Nanobody mutations against a Streptomyces anti-sigma factor

The target is an anti-sigma factor from an unclassified Streptomyces: MDVLGGLTAAPPKTVIHVEDVEPHEVAPGILRRKLPVTAYARGWLIGFAAGTEWPETDEHPTEERYFVISGEVIDGGERHGPESHVVFAPGSEHRPRTETGARMPGISMLSA

The starting nanobody, numbered sequentially along its chain, is: QVQLVESGGGVVQAGGSLRLSCAASGSLFGSVVLAWYRQAPGNVRRLVAAIISEDGTINYEDSVRGRFTISRDNAENTVSLQMNSLKPEDTAIYYCNVAQFDDRKTSVKLSWGQGTQVTVSS

A model of the two together, with the target as the first chain:
């Protein structure tokens, strides 16, 4: 395959299995897995241990979304259990926490 | 904090070429996506081309694929857009954009240039 200066065209499809991704500890009890990045979006999976809170207020200059697959996320004073899909508009901010633990894949858009 | 300055816009006849350049000043930390967007009158700003720095993946809008080439010069800290076979529908303000990631965060940091006008006449 001929690569122009070490650059490659974006593939039409990328598949990863999240358990193959090495988690990184963001803060005590909070793990992040880096999911694929495209020209449009950055993917991630956050796992919160019970009784944890994101280490600081997170500002969203672009749309961000997450889906709760297990546990419960407390965000903006509201509780979001499994199968909740949460969408943040550009200019929003939050500092999520959990009492139960939570596992949530998400996506952050790269343009407003 | 990154500041971006575009140059290279102008007026050109259909079929012609232009090369846009974007100089970045300041620190680029973490993983980045380097991009050109354009905004035609009365339309939303749209992605034209992007480089994903981590793996060198390049994405092009369908209407420019094969005509435009995005490139990066790490020594000069610049990103460029070579635009060949220009058409009147390529007329727009072109913006340079950098998206920066921190491995410890889910949010992104965006920096935009001021824009440079490209006008393609028949």
């Amino acid at each position: 395959m001929d690569v122009l200066g070490g650059l490659t065209a974006a593939p039409p499809k990328t598949v990863i299995h999240v358990e193959d991704v090495e988690p990184h500890e963001v803060a005590p009890g909070i793990l992040r897995r880096k999911l694929p990045v495209t020209a449009y979006a950055r993917g991630w999976l956050i796992g919160f241990a019970a009784g944890t809170e994101w280490p600081e207020t997170d500002e969203h200059p672009t749309e961000e979304r997450y889906f709760v697959i297990s546990g419960e996320v407390i965000d903006g004073g509201e509780r979001h259990g499994p199968e909740s899909h949460v969408v943040f508009a550009p200019g929003s901010e939050h500092r999520p926490r959990t009492e139960t633990g939570a596992r949530m894949p998400g996506i952050s858009m790269l343009s407003a | 904090q990154v500041q971006l300055v575009e140059s290279g816009g102008g007026v050109v006849q259909a079929g012609g070429s232009l090369r846009l350049s974007c100089a970045a000043s300041g620190s680029l930390f973490g993983s980045v996506v380097l991009a050109w967007y354009r905004q035609a009158p009365g339309n939303v700003r749209r992605l034209v081309a992007a480089i994903i720095s981590e793996d060198g993946t390049i994405n092009y809008e369908d209407s420019v694929r094969g005509r435009f080439t995005i490139s990066r010069d790490n020594a000069e800290n610049t990103v460029s857009l070579q635009m060949n076979s220009l058409k009147p529908e390529d007329t727009a303000i072109y913006y340079c954009n950098v998206a920066q990631f921190d491995d410890r965060k889910t949010s992104v940091k965006l920096s935009w240039g001021q824009g440079t006008q490209v006008t393609v006449s028949s």

All structures and binding effects here are computational predictions, and none has been measured.

Suppose the budget covers only variants that improve binding. Does D103T with T106A qualify? It doesn't; predicted binding falls sharply. In the binder's CDR3, Asp103 forms a salt bridge with target Lys34, while Thr106 packs against target Trp44, Ile46 and Trp54 and hydrogen-bonds to Asp58 and Glu64. Alanine lacks the hydroxyl for such bonds, but the variant has no reliable pose, and neither mutation can be blamed alone.

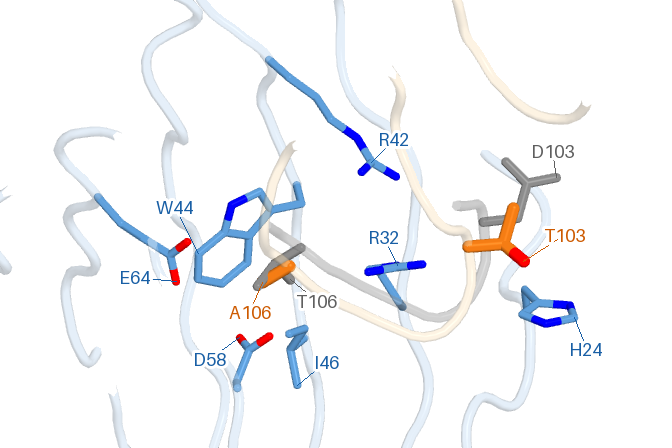
T106A and D103T near target Arg32, Trp44, Asp58 and Glu64, with old side chains gray, new ones orange and target residues blue. Here and below, any dashes link polar atoms that lie close in one sampled model; some don't hold up in repeat predictions, and the text doesn't count them.

Does the variant with R104Q and T106H in CDR3 retain less affinity than the parent, the best design so far? Yes, it is predicted to retain less. Gln104 gives up arginine's contacts with target His24 and Glu25. His106 keeps the hydrophobic packing and bonds to target Arg32, but loses the bonds to Asp58 and Glu64. A bulky ring may fit this partly acidic site less well than threonine.

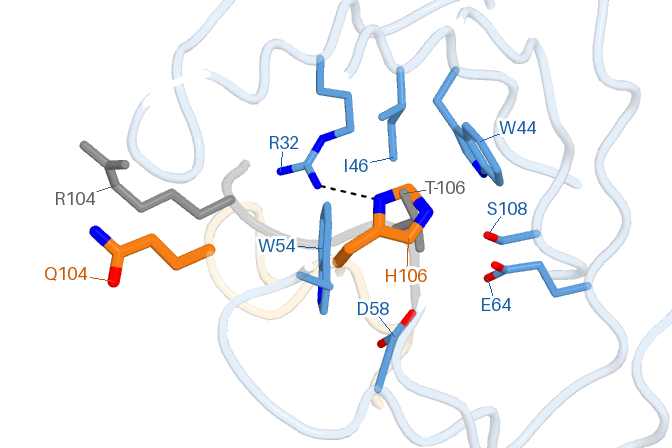
T106H and R104Q among target Arg32, Trp44, Ile46 and Asp58.

Do A50V and V108E together leave binding unchanged? No, modelled binding drops steeply. The parent's Ala50, in CDR2, rests on target Ala39, and its Val108, in CDR3, on target Thr62 and Leu110. Crowding at the first site or a buried charge at the second could be responsible, though no dependable pose emerges to tell them apart.

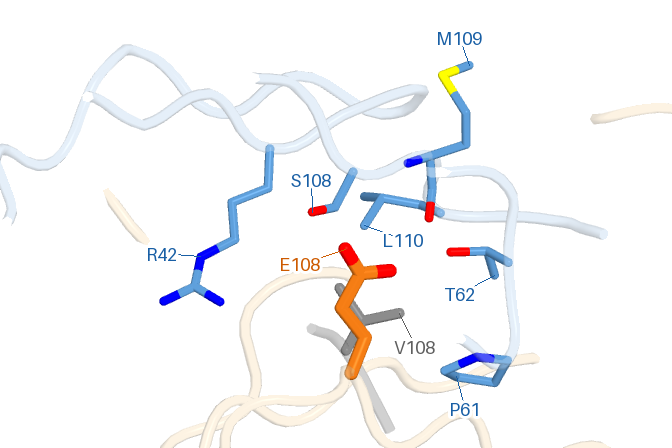
V108E laid onto the parent's pose beside target Arg42, Thr62 and Leu110.

Is the variant with N59S and N97I a stronger binder? No, it is predicted to be weaker. In CDR2, Asn59 packs on target Ala39 and hydrogen-bonds to Tyr40, whereas the shorter serine only grazes that loop. CDR3 position 97 hardly meets the target with either residue. Lost reach at 59 is plausible, but an effect of Ile97 on the binder's own shape remains possible.

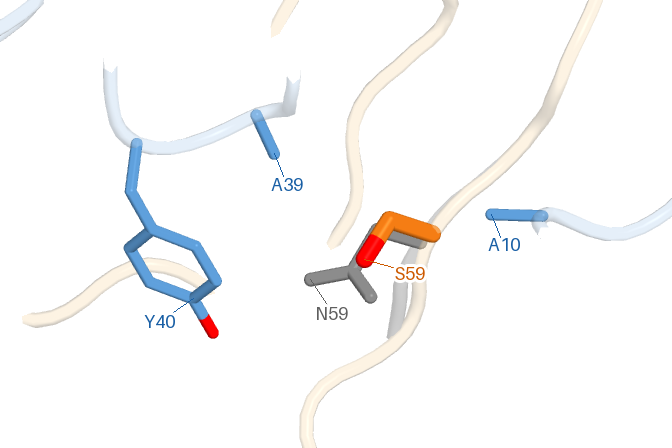
N59S near target Ala10, Ala39 and Tyr40.

Would D103L with S107G, both in CDR3, earn a place on a shortlist of improvements? It wouldn't; computed binding goes down. Leu103 replaces the salt bridge to target Lys34 with packing on His24 and Lys34. Gly107 keeps a backbone bond to target Arg42 but loses serine's bond to Asp58. These polar losses, or the flexibility glycine adds, may explain the decline.

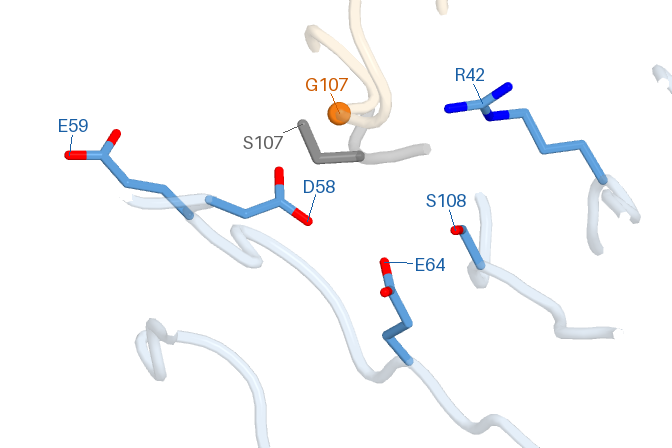
S107G beside target Arg42, Asp58 and Glu64.

Does the F101M variant hold less affinity than the parent? No, it is predicted to hold more, and it becomes the new parent. In CDR3, Met101 keeps phenylalanine's packing on target Val37 and Arg42 but leaves target Leu110, which the binder's Ala99 now touches. A flexible chain may settle against these strand residues more easily than a rigid ring, even though two hydrogen bonds disappear elsewhere.

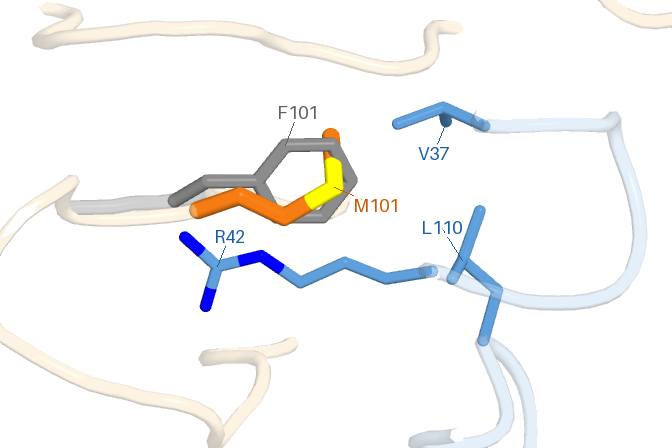
F101M with target Val37, Arg42 and Leu110.

Is binding unaffected by R104P? No, predicted binding goes down. In this parent, CDR3's Arg104 only brushes target Val26 and Trp54. Proline packs on Val26 and makes a backbone bond to target Arg32, yet the binder's Asp102 loses its backbone bond to target Arg42. The local contacts don't explain the decline; proline's constrained backbone may disturb the loop.

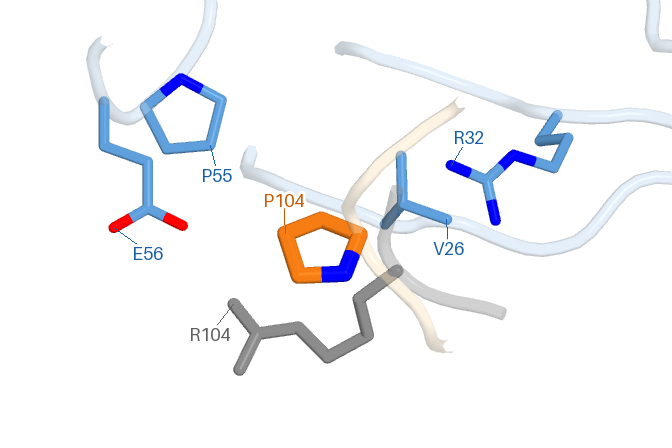
R104P near target Val26, Arg32 and Glu56.

Does Q100E make a stronger binder? No, it is expected to bind about as well, and the parent stays. Neither glutamine nor glutamate at this CDR3 position makes a lasting contact with the target, so the added charge seems to have no partner.

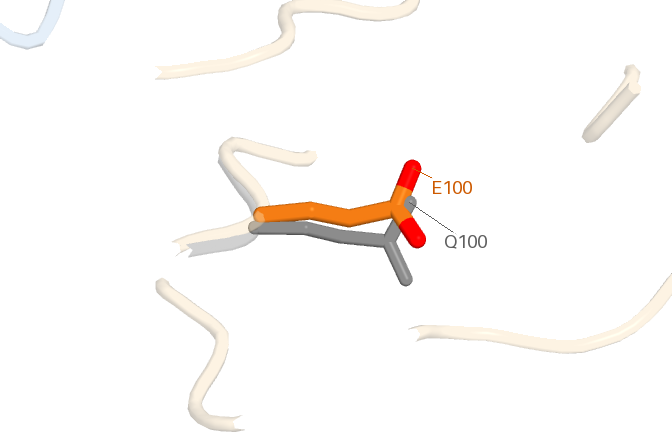
Q100E, with no target residue close enough to draw.

If only improvements are worth making, does D103Y with T106L qualify? It doesn't; predicted binding falls a long way, and the pose becomes uncertain. Tyrosine cannot reproduce Asp103's salt bridge to target Lys34, and leucine cannot supply Thr106's hydrogen bonds to target Asp58 and Glu64. All three replacements of Thr106 accompany losses, which suggests that its small, polar side chain matters, although each has a companion mutation.

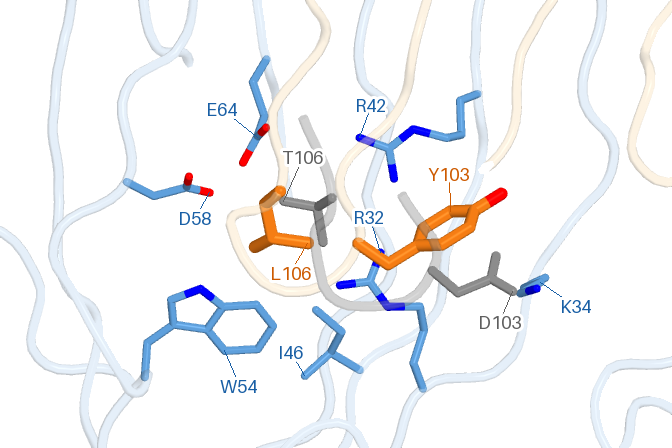
T106L and D103Y among target Lys34, Ile46, Asp58 and Glu64.

Does the variant with M101L and S107N retain less affinity than the parent? No, its computed affinity is higher, and both mutations carry forward. Leu101 still packs on target Val37 and Arg42 and adds a backbone bond to Arg42. Asn107 keeps serine's backbone bond to Arg42, and also bonds to target Asp58 and the backbone of Glu59. The longer amide appears to suit this acidic strand, though the credit belongs to the pair.

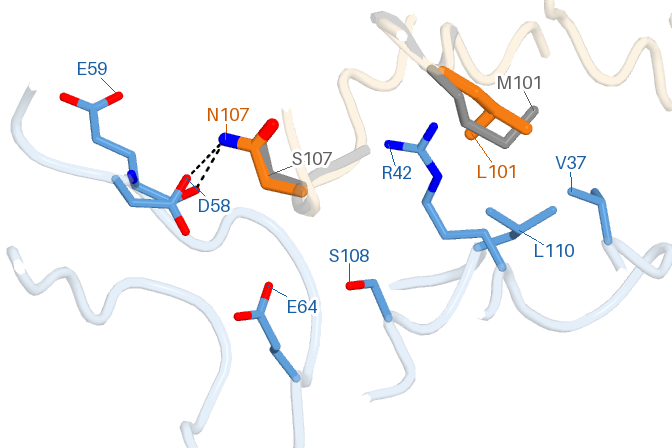
S107N and M101L with target Val37, Arg42, Asp58 and Glu59.

Do I58W and L101M leave binding unchanged? Yes, it is essentially unchanged in the prediction, so neither is kept. In CDR2, Trp58 preserves the backbone pairing with target Thr8 and Ala10 and extends isoleucine's packing from Leu7 to Thr8 and Ala9. Met101, however, gives up the backbone bond to target Arg42. A gain and a loss may cancel, or both may be minor.

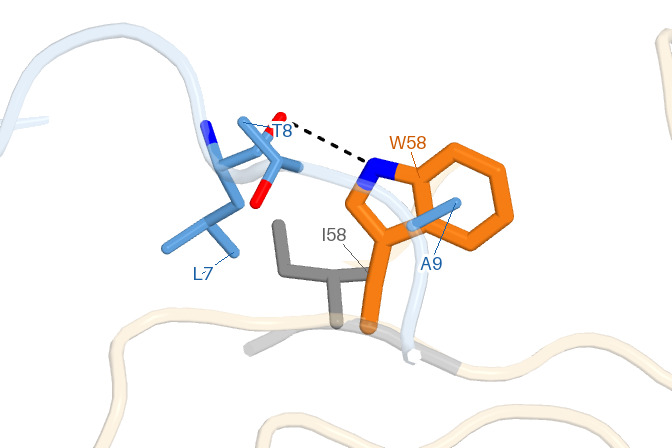
I58W against target Leu7, Thr8 and Ala9.

Is the variant with T57Y and I58F a stronger binder? Yes, it is predicted to be stronger, and it takes over as parent. Tyr57 reaches target Pro11 as well as Ala10, which threonine already touches. Phe58 spreads across target Leu7, Thr8 and Ala9 with the backbone pairing intact. Together, the two CDR2 rings probably cover more of this largely nonpolar stretch near the target's N-terminus.

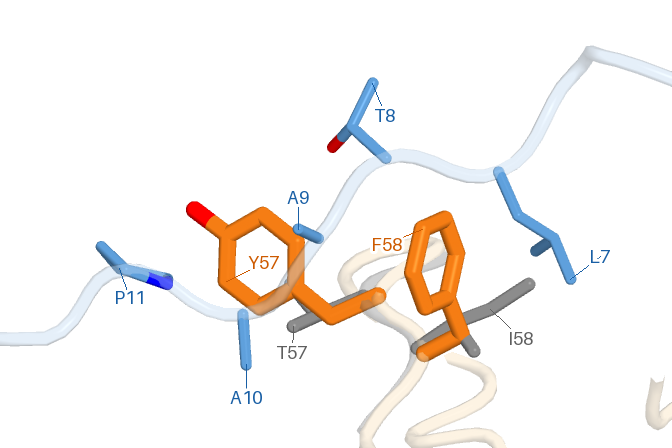
I58F and T57Y along target Leu7 through Pro11.

With room only for gains in binding, does N59Y make the cut? It doesn't; predicted binding is flat. The parent's Asn59 now just packs on target Ala39, while tyrosine adds packing and a hydrogen bond with Tyr40. The extra contacts bring no clear benefit, and the structure does not show why.

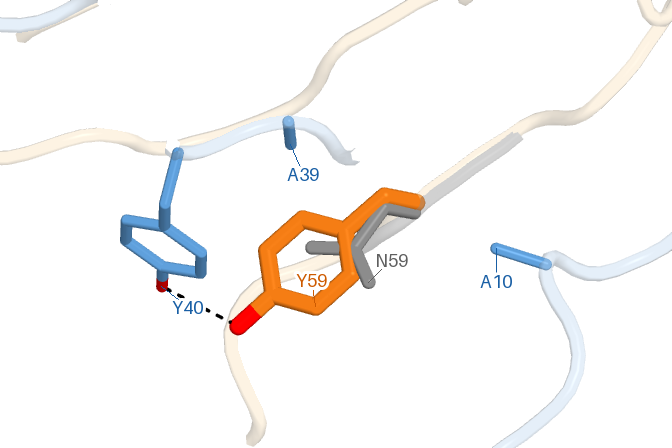
N59Y beside target Ala10, Ala39 and Tyr40.

Does the variant with D103N and R104Y retain less affinity than the parent? No, modelled affinity is about the same, and the parent remains. Asn103 loses aspartate's salt bridges to target Lys34 and Arg42 and makes a backbone bond to His24. Tyr104 trades arginine's bond to the backbone of target Val26 for packing on both His24 and Val26. Either these contacts compensate or the salt bridges contribute little, so Asp103 does not appear indispensable.

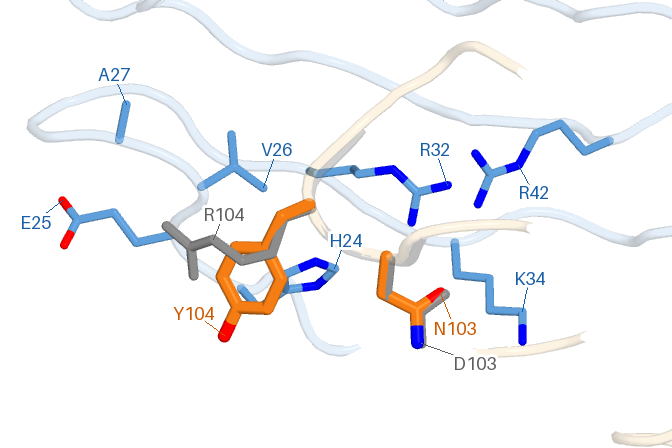
D103N and R104Y near target His24, Val26, Lys34 and Arg42.

Does Y57V leave binding as it is? No, predicted binding drops sharply. Valine still touches target Ala10 but no longer reaches Pro11, and two CDR3 hydrogen bonds to target Arg32 and Val26 also vanish. This single mutation shows that position 57 matters in the model, plausibly because an aromatic face packs well against a proline ring.

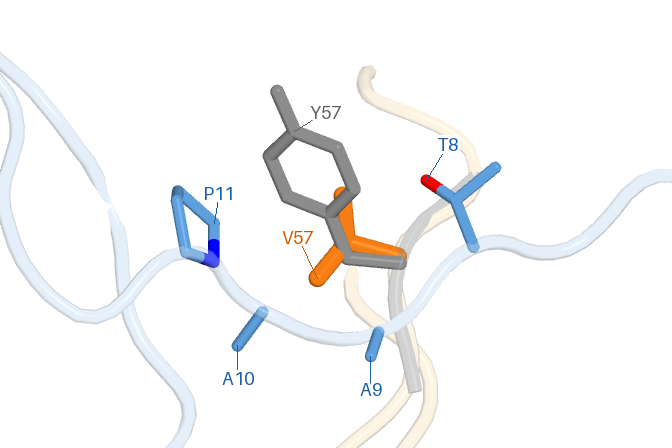
Y57V next to target Ala10 and Pro11.

Is the variant with G56S and F58V a stronger binder? No, it is predicted to be much weaker. Both CDR2 positions keep their backbone bonds, but Val58 packs only on target Leu7, abandoning Thr8 and Ala9. The binder's Leu101 also loses its packing on target Val37 and its bond to Arg42. Reduced coverage may be the cause, or serine may strain a backbone shape that glycine allows.

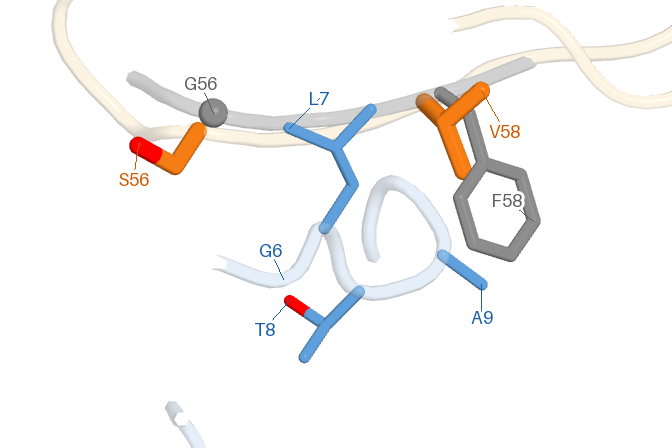
F58V and G56S beside target Gly6, Leu7, Thr8 and Ala9.

The best design overall carries T57Y, I58F, F101L and S107N. It has a confidently modelled interface and is predicted to bind far better than the starting nanobody. Its sequence is: QVQLVESGGGVVQAGGSLRLSCAASGSLFGSVVLAWYRQAPGNVRRLVAAIISEDGYFNYEDSVRGRFTISRDNAENTVSLQMNSLKPEDTAIYYCNVAQLDDRKTNVKLSWGQGTQVTVSS

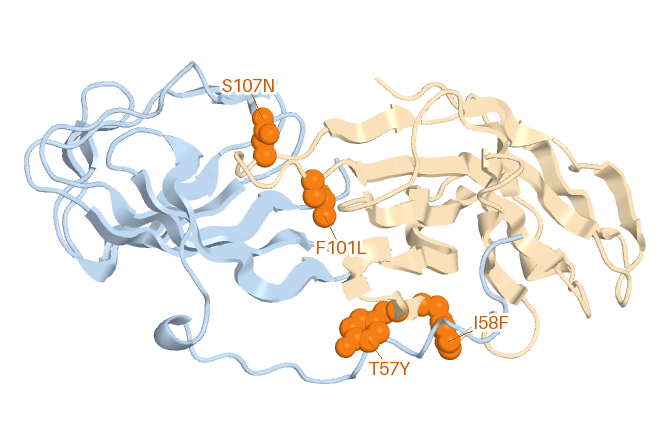
The final complex, with the target pale blue, the binder pale orange and side chains that differ from the start as orange spheres.

The predictions favor a binder that holds this target in two main places. In CDR2, positions 56 and 58 pair backbone to backbone with target Thr8 and Ala10, and aromatic side chains at 57 and 58 cover target Leu7 through Pro11. The clearest evidence is for Tyr57, and Gly56 is safest left alone.

In CDR3, the predictions favor an aliphatic residue such as leucine or methionine at 101 against target Val37 and Arg42. They also favor a small, polar threonine at 106 beside target Trp44, Ile46 and Asp58, a hydrogen-bonding asparagine at 107 for target Asp58 and Glu59, and a nonpolar valine at 108, though support for these three comes from paired mutations. Binder positions 59, 100, 103 and 104 tolerate some changes without a predicted gain. The changes to avoid are shrinking the CDR2 aromatics, putting proline at 104 and, less certainly, replacing Thr106, shortening Asn59 or placing a charge at 108.